Designing an antibody Fv against a Burkholderiales transcriptional regulator

The target is a transcriptional regulator from Burkholderiales: MEKLLAFLNSLPKAERLELVTRCETSEGYLRKAISKRQKLGESLCINLDRESRGAVRCEDLRPDVDWAYLRSTQAPAPAQAPAAGEVDHG

The starting Fv, numbered sequentially along each chain (H: for heavy, L: for light, no prefix for the target), is: VH: EVQLVQSGAEVKKPGSSVKVSCKASGGTSEAYVISWVRQAPGQGLEWMGGIVTGFGITNYAQKFQGRVTITADESTSTAYMELSSLRSEDTAVYYCARELFVGGLLDSWGQGTLVTVSS VL: NFMLTQPHSVSESPGKTVTISCTRSSGSIGDNYVYWYQQRPGSAPTTVIYRNTNRASGVPDRFSGSIDSSSNSASLTISGLKTEDEADYYCQSSDPSSRSTVFGGGTKLTVL

Co-folded model of the target and the binder:
Amino acid sequence: MEKLLAFLNSLPKAERLELVTRCETSEGYLRKAISKRQKLGESLCINLDRESRGAVRCEDLRPDVDWAYLRSTQAPAPAQAPAAGEVDHG
Amino acid sequence: EVQLVQSGAEVKKPGSSVKVSCKASGGTSEAYVISWVRQAPGQGLEWMGGIVTGFGITNYAQKFQGRVTITADESTSTAYMELSSLRSEDTAVYYCARELFVGGLLDSWGQGTLVTVSS
Amino acid sequence: NFMLTQPHSVSESPGKTVTISCTRSSGSIGDNYVYWYQQRPGSAPTTVIYRNTNRASGVPDRFSGSIDSSSNSASLTISGLKTEDEADYYCQSSDPSSRSTVFGGGTKLTVL
Repeated sequence: MEKLLAFLNSLPKAERLELVTRCETSEGYLRKAISKRQKLGESLCINLDRESRGAVRCEDLRPDVDWAYLRSTQAPAPAQAPAAGEVDHG
Repeated sequence: EVQLVQSGAEVKKPGSSVKVSCKASGGTSEAYVISWVRQAPGQGLEWMGGIVTGFGITNYAQKFQGRVTITADESTSTAYMELSSLRSEDTAVYYCARELFVGGLLDSWGQGTLVTVSS
Repeated sequence: NFMLTQPHSVSESPGKTVTISCTRSSGSIGDNYVYWYQQRPGSAPTTVIYRNTNRASGVPDRFSGSIDSSSNSASLTISGLKTEDEADYYCQSSDPSSRSTVFGGGTKLTVL
């Protein structure tokens, strides 16, 4: 959360507004979550990691989630075959 | 306005490495990306990778993965691009540019550094 | 990941209008801003258009940018062509998903 605060404060206002819009959140929500030490949802962590170009990592925001496992697996190929070791139907 | 000044031209042999510097001045303390873009003679612009200033996060184009290393020294406001295992097709002008985070505009460019790789 | 495709070259007479296209291969052209750069021989690129349609400081108003969702493309239009407009022109977008920057192949504009 400290990296998220530093990152938000480092951006020009216009870029910060665009970032939070692309992440489907608001600056107010993020700053409240930082202040109250709230856990961010996993999807929001992914959006922040992506849109910040990794300046704020999922591992920084939610160290309790096994991101390393997800990063080590290959996404299923669309309309072809599932990746090895994944269950084809859930 | 940010100004980017690059190191001078270099002549290198195949198999060696080159390290080009890019010093930023006149900017603010706002975060941005220093991107490296090369241009072979008569060719288009080719993005190589970039570094997020202040955070040290690097991203590389797949073509250069494993051969390029981008670093920054925040105390001198200088970014570096090192390309290893040089080949003749690496002869190009190498630019650094400031890339805005979210929008991705390259709003300031260095003057370019000619790297010539010859046998 | 996407590609940006530009015509290799275009030419037109002084005083006429030229349009340079920039077509995106996957995803929507509207997903990421399009930027346009001018590059003269021996010089670094300079910004002409930012955020799809805005002229950079000092760029004449005969330069304009546009987006066409139906063809999934951006365009740079130069009216009242002058010989000084002869240059290479590049479109560019950044892709946060791949943490990469994508340039079009470039277009050589010749003013005959």

Nothing here is measured at the bench; every structure and every outcome is a computer prediction.

1. The first mutant changes R to L at position L:99, in CDR-L3. The arginine forms a salt bridge with D49 and rests against R53, close to the like charge of R57. Is predicted binding worse or better with leucine? Far worse. The model can no longer place the antibody with confidence. Leucine removes the like charge but cannot pair with D49, which suggests that the salt bridge outweighs any repulsion.

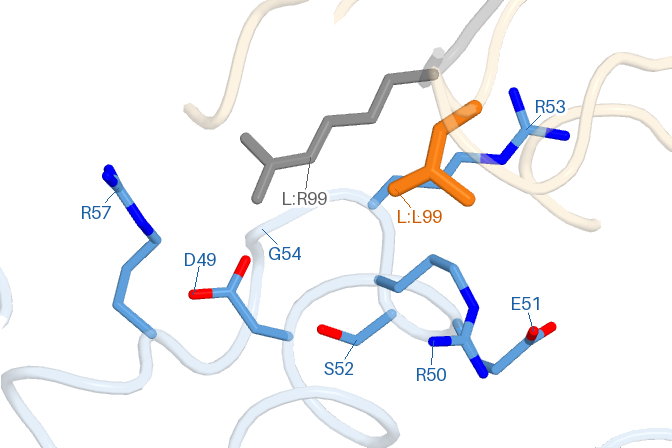
R to L at position L:99, overlaid on the earlier pose, with the old side chain gray, the new one orange and target residues, including D49, R53 and R57, blue. Throughout, dashed lines are the polar contacts of just the one model drawn; the text follows the consensus of the predictions, so the two can differ.

2. In CDR-H1, the backbone of H:A31 hydrogen-bonds to the backbone of S10. Should we expect tighter or looser binding after A to D at position H:31? Much looser, and no reliable pose emerges. A backbone bond needs the two chains close together, and a larger, charged side chain may hinder that approach.

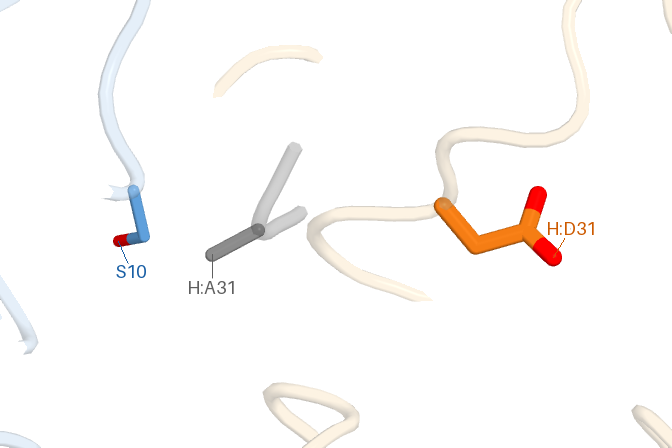
A to D at position H:31, overlaid on the earlier pose beside S10.

3. The ring of H:F55, in CDR-H2, lies against F7 and A55. Is F to T at position H:55 deleterious to modelled binding? Yes, severely, leaving the arrangement of the complex uncertain. Threonine is probably too short and too polar to cover this hydrophobic patch.

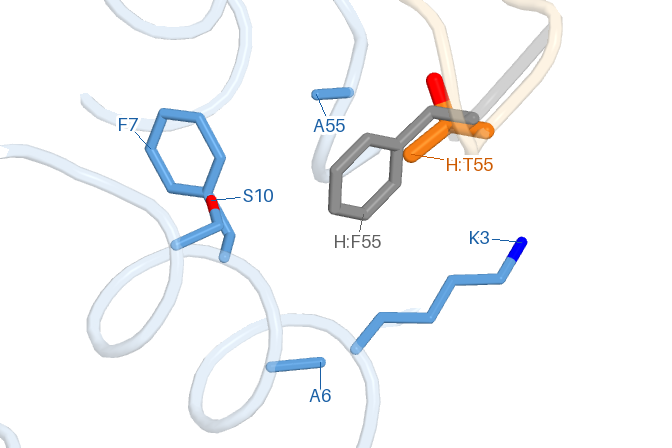
F to T at position H:55, overlaid on the earlier pose near A6, F7, S10 and A55.

4. In CDR-H3, H:L100 only grazes E15 and R53. Is computed binding worse or better with L to D at position H:100? Neither; it is about the same, and leucine stays. The aspartate sits against E15, bringing like charges together. The added contact may offset the repulsion, or this side chain may simply matter little.

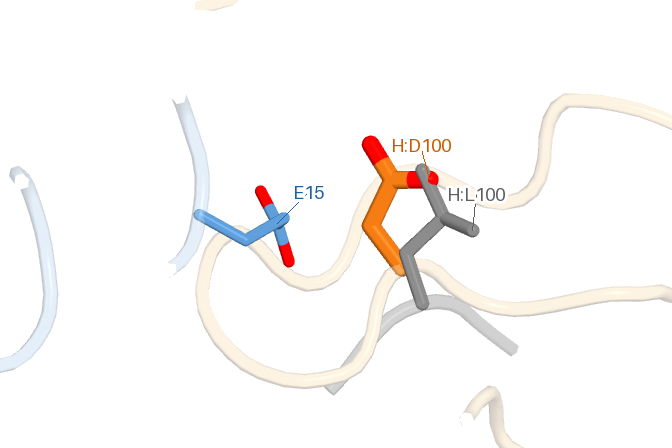
L to D at position H:100, shown with E15.

5. Further along that loop, H:G104 makes only slight contact with R53. Is binding predicted to be tighter or looser after G to A at position H:104? Far looser, with no dependable placement on the target. So faint a contact does not explain the loss. Perhaps the loop needs a backbone shape that favors glycine, or has no room for a methyl group.

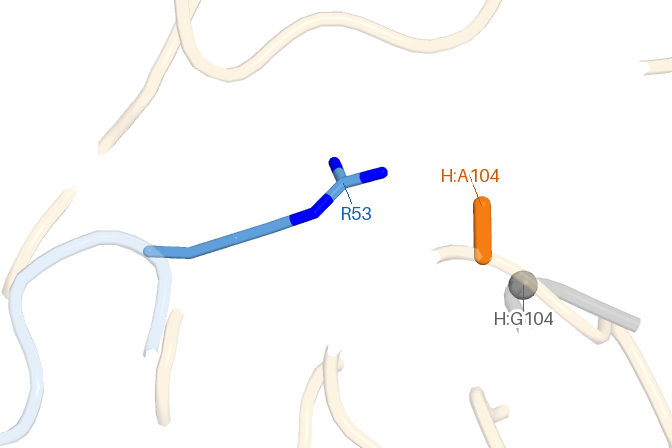
G to A at position H:104, shown with R53.

6. This mutant returns to the arginine that pairs with D49 and leans on R53. Is R to S at position L:99 deleterious to predicted binding? Yes, strongly, and the model finds no convincing complex. A small polar residue fails as the hydrophobic leucine does, so the position likely needs arginine's reach and positive charge.

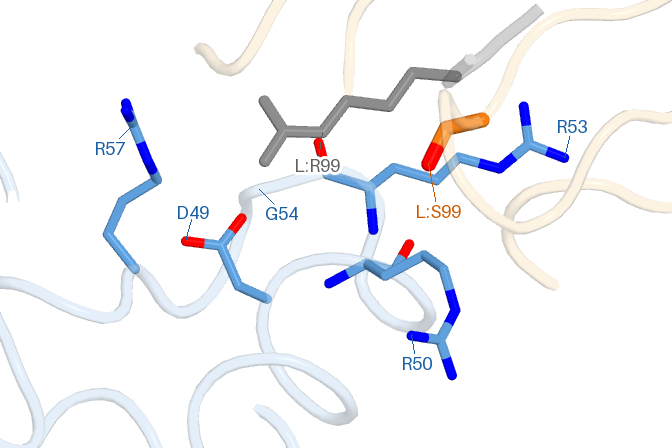
R to S at position L:99, overlaid on the earlier pose near D49, R53 and R57.

7. In CDR-H2, H:N59 just brushes R53. Is modelled binding worse or better with N to G at position H:59? Much worse, with no trustworthy pose. The old contact offers little explanation, though glycine could make this stretch of backbone too flexible.

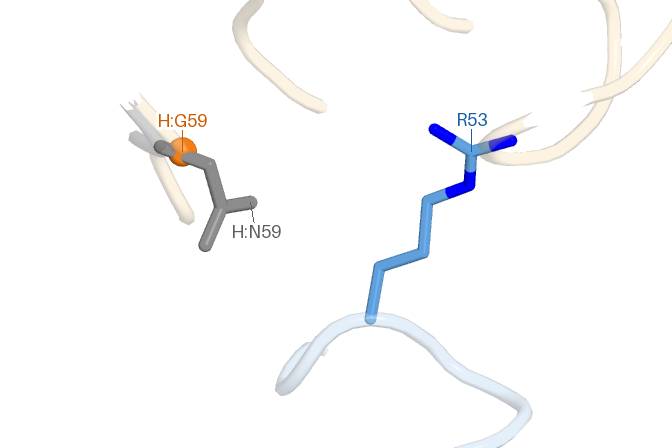
N to G at position H:59, overlaid on the earlier pose beside R53.

8. In CDR-L1, L:N32 scarcely reaches R22. Should we expect tighter or looser binding after N to S at position L:32? Far looser; the antibody's position becomes uncertain. The target contacts do not account for this, and the asparagine may instead help to shape its own loop.

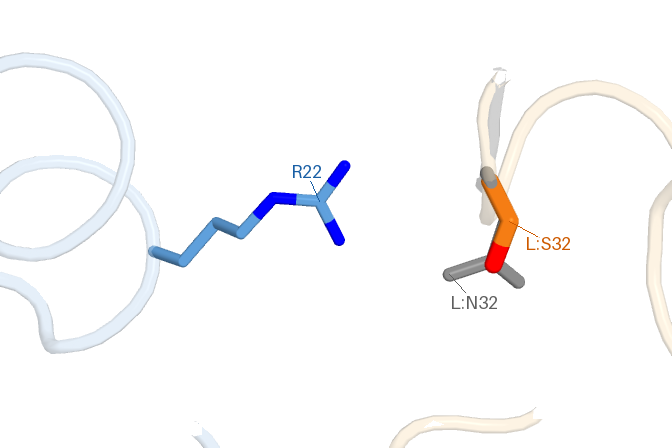
N to S at position L:32, overlaid on the earlier pose beside R22.

9. In CDR-L3, L:S94 has only a glancing contact with R53. Is S to Y at position L:94 deleterious to computed binding? No, it is advantageous, and this mutant becomes the best design so far. The tyrosine presses against R53. Elsewhere, H:V52 now touches R53, the backbone of H:L100 hydrogen-bonds to it, and L:R99 bonds to the backbone of D49, while L:P96 loses contact with E51. An aromatic ring offers arginine a broad face to lie on, and it probably helps to enclose R53 between the two chains.

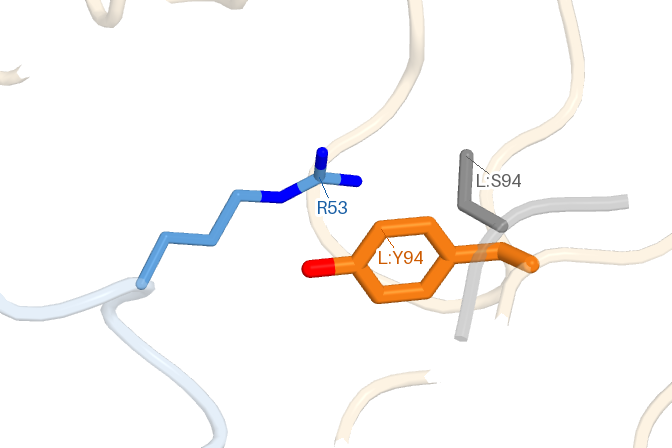
S to Y at position L:94, shown with R53.

10. With L:Y94 carried forward, L:R51 in CDR-L2 forms a salt bridge with E18. Is predicted binding worse or better with R to Y at position L:51? Far worse, and no reliable complex is found. Neutral tyrosine cannot replace the charge pairing with E18, which is the likely cause.

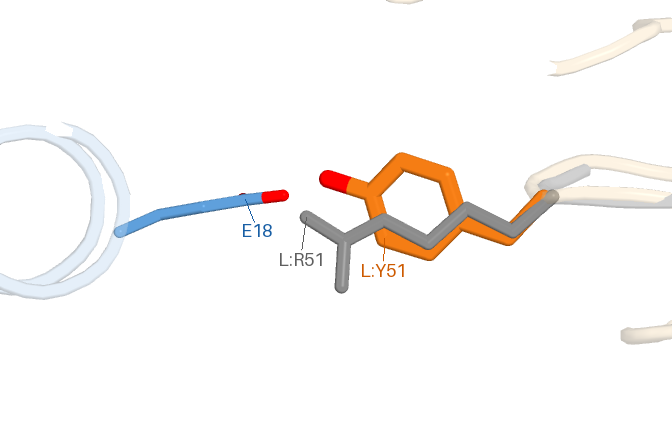
R to Y at position L:51, overlaid on the earlier pose beside E18.

11. In CDR-H2, H:I57 rests on G54. Is modelled binding tighter or looser after I to V at position H:57? Tighter, so the valine joins L:Y94 in the best design so far. It still rests on G54, while H:V52 loses its contact with R53. These contacts do not explain the gain, although a shorter branch may fit more easily against the target's loop.

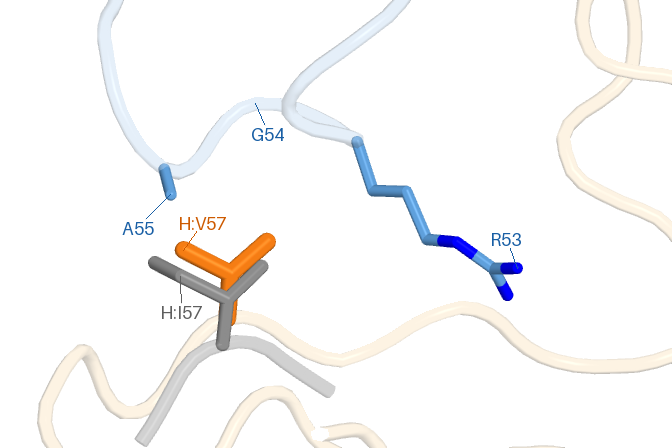
I to V at position H:57, shown with R53, G54 and A55.

12. In the best design so far, H:A31 both touches S10 and shares a backbone hydrogen bond with it. Is A to Y at position H:31 deleterious to predicted binding? Yes, deleterious. Tyrosine still touches S10, but the backbone bond is gone and H:E30 leaves P12, although H:V52 regains R53. Together with the aspartate result, this suggests that a small side chain lets the backbones meet.

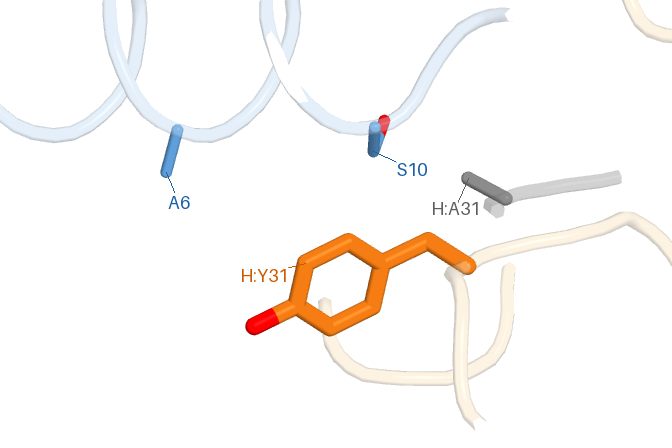
A to Y at position H:31, shown with A6 and S10.

13. In CDR-L3, L:P96 lies against R50. Is computed binding worse or better with P to W at position L:96? Worse, so proline stays. Tryptophan keeps R50 and also reaches R22 and E51, so lost contact is not the explanation. Proline's rigid ring may hold the loop in a useful shape.

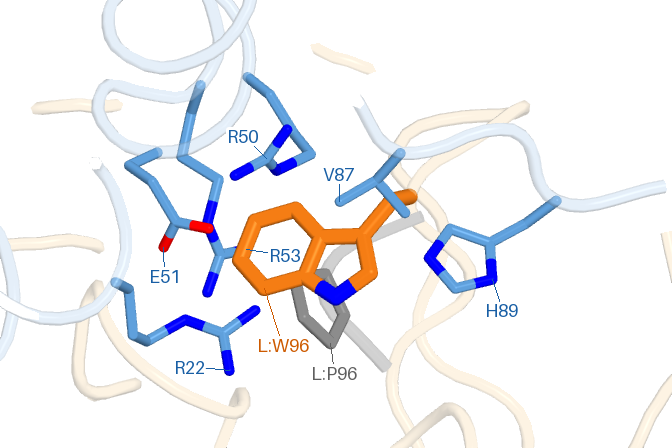
P to W at position L:96, with target residues including R22, R50 and E51.

14. In CDR-H1, H:E30 leans on P12. Should we expect tighter or looser binding after E to D at position H:30? Neither, really, and glutamate is retained. Aspartate has the same charge and also touches P12, so the extra length seems unimportant.

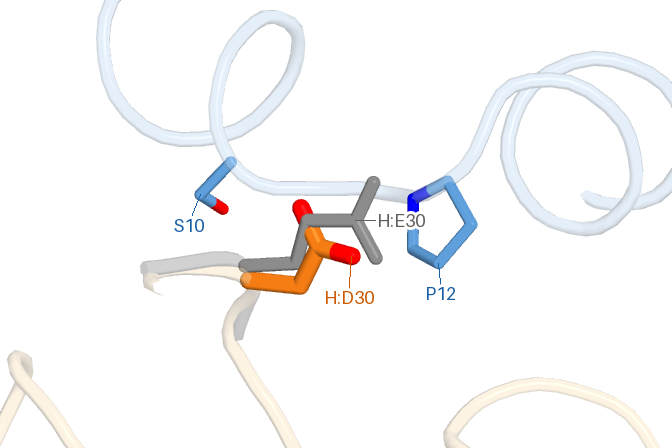
E to D at position H:30, shown with S10 and P12.

15. In CDR-H3, H:F101 nestles among F7, L11, S52 and R53, and its backbone hydrogen-bonds to E15 and R53. Is F to V at position H:101 deleterious to modelled binding? No, it is highly advantageous, and the change enters the best design so far. Valine gives up S52 but keeps the other contacts, backbone bonds included. H:V52 now meets R53, H:F55 reaches A6 and H:N59 bonds to the backbone of R53, while H:V102 loses R22. The smaller hydrophobic side chain plausibly lets CDR-H2 settle closer to the target.

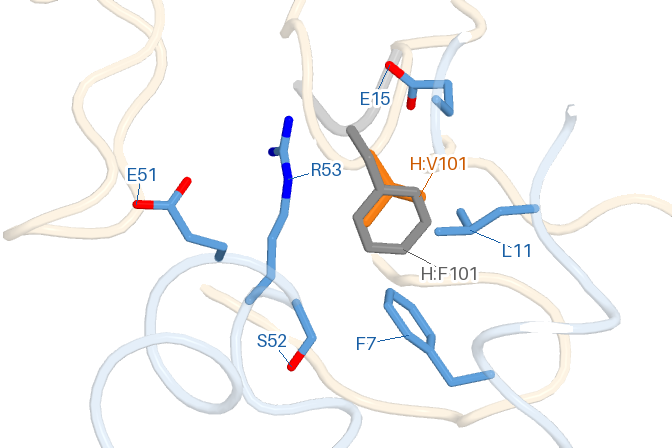
F to V at position H:101, with target residues including F7, L11, E15, S52 and R53.

16. Its neighbor H:V102 touches E15, E18 and L19, with a backbone hydrogen bond to E15. Is predicted binding worse or better with V to H at position H:102? Worse, and valine stays. Histidine keeps those contacts, reaches R22 and hydrogen-bonds to E18. However, H:G103 loses its backbone bond to E15, and L:P96 loses a contact with E51 that it has regained by this stage. The larger ring may displace its surroundings at a cost that the new bond cannot repay.

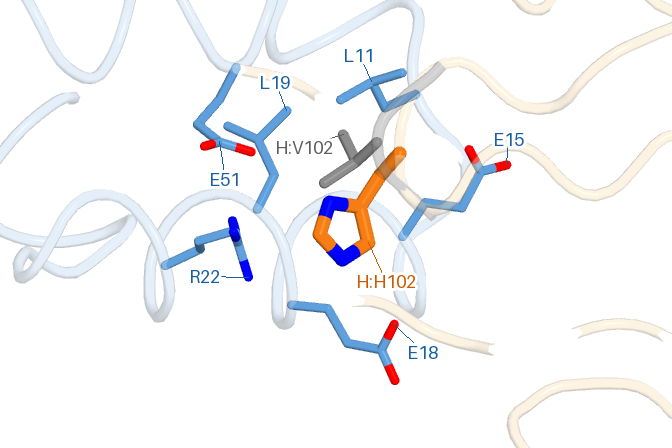
V to H at position H:102, with target residues including E15, E18, L19 and R22.

The best design overall combines S to Y at position L:94, I to V at position H:57 and F to V at position H:101. Its interface is modelled with confidence, and it is predicted to bind far better than the start.

Its sequence is: VH: EVQLVQSGAEVKKPGSSVKVSCKASGGTSEAYVISWVRQAPGQGLEWMGGIVTGFGVTNYAQKFQGRVTITADESTSTAYMELSSLRSEDTAVYYCARELVVGGLLDSWGQGTLVTVSS VL: NFMLTQPHSVSESPGKTVTISCTRSSGSIGDNYVYWYQQRPGSAPTTVIYRNTNRASGVPDRFSGSIDSSSNSASLTISGLKTEDEADYYCQSYDPSSRSTVFGGGTKLTVL

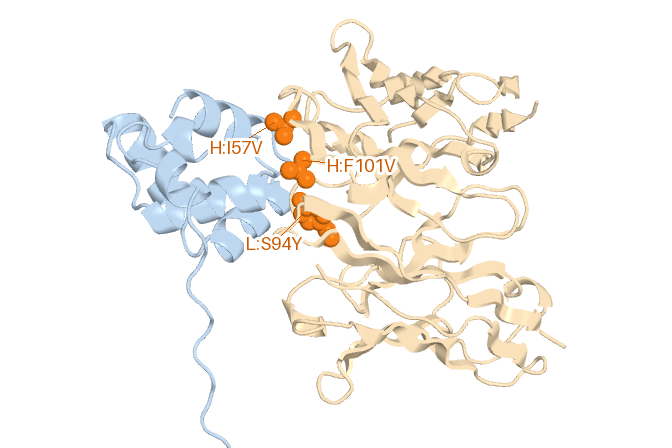
The whole final complex, with the target pale blue, the binder pale orange and the side chains that differ from the start as orange spheres.

The predictions favor a binder that surrounds R53. H:E99 supplies an acidic partner, L:Y94 an aromatic face, and H:V33 and H:V52 small hydrophobic surfaces, while H:N59 and the backbone of H:L100 add hydrogen bonds. The patch around F7 suits an aromatic ring at H:55 and a compact valine at H:101. Valine is also favored at H:57, against G54, and at H:102, where the CDR-H3 backbone bonds to E15. The acidic D49 and E18 are best served by arginines at L:99 and L:51.

The predictions disfavor replacing those arginines, swapping H:F55 for a small polar residue, or adding bulk at H:A31, H:V102, H:G104 or L:P96, even where that brings new contacts. They also favor keeping the asparagines at H:59 and L:32, however lightly these first touch the target. Aspartate is tolerated at H:30 and H:100, but brings no predicted gain.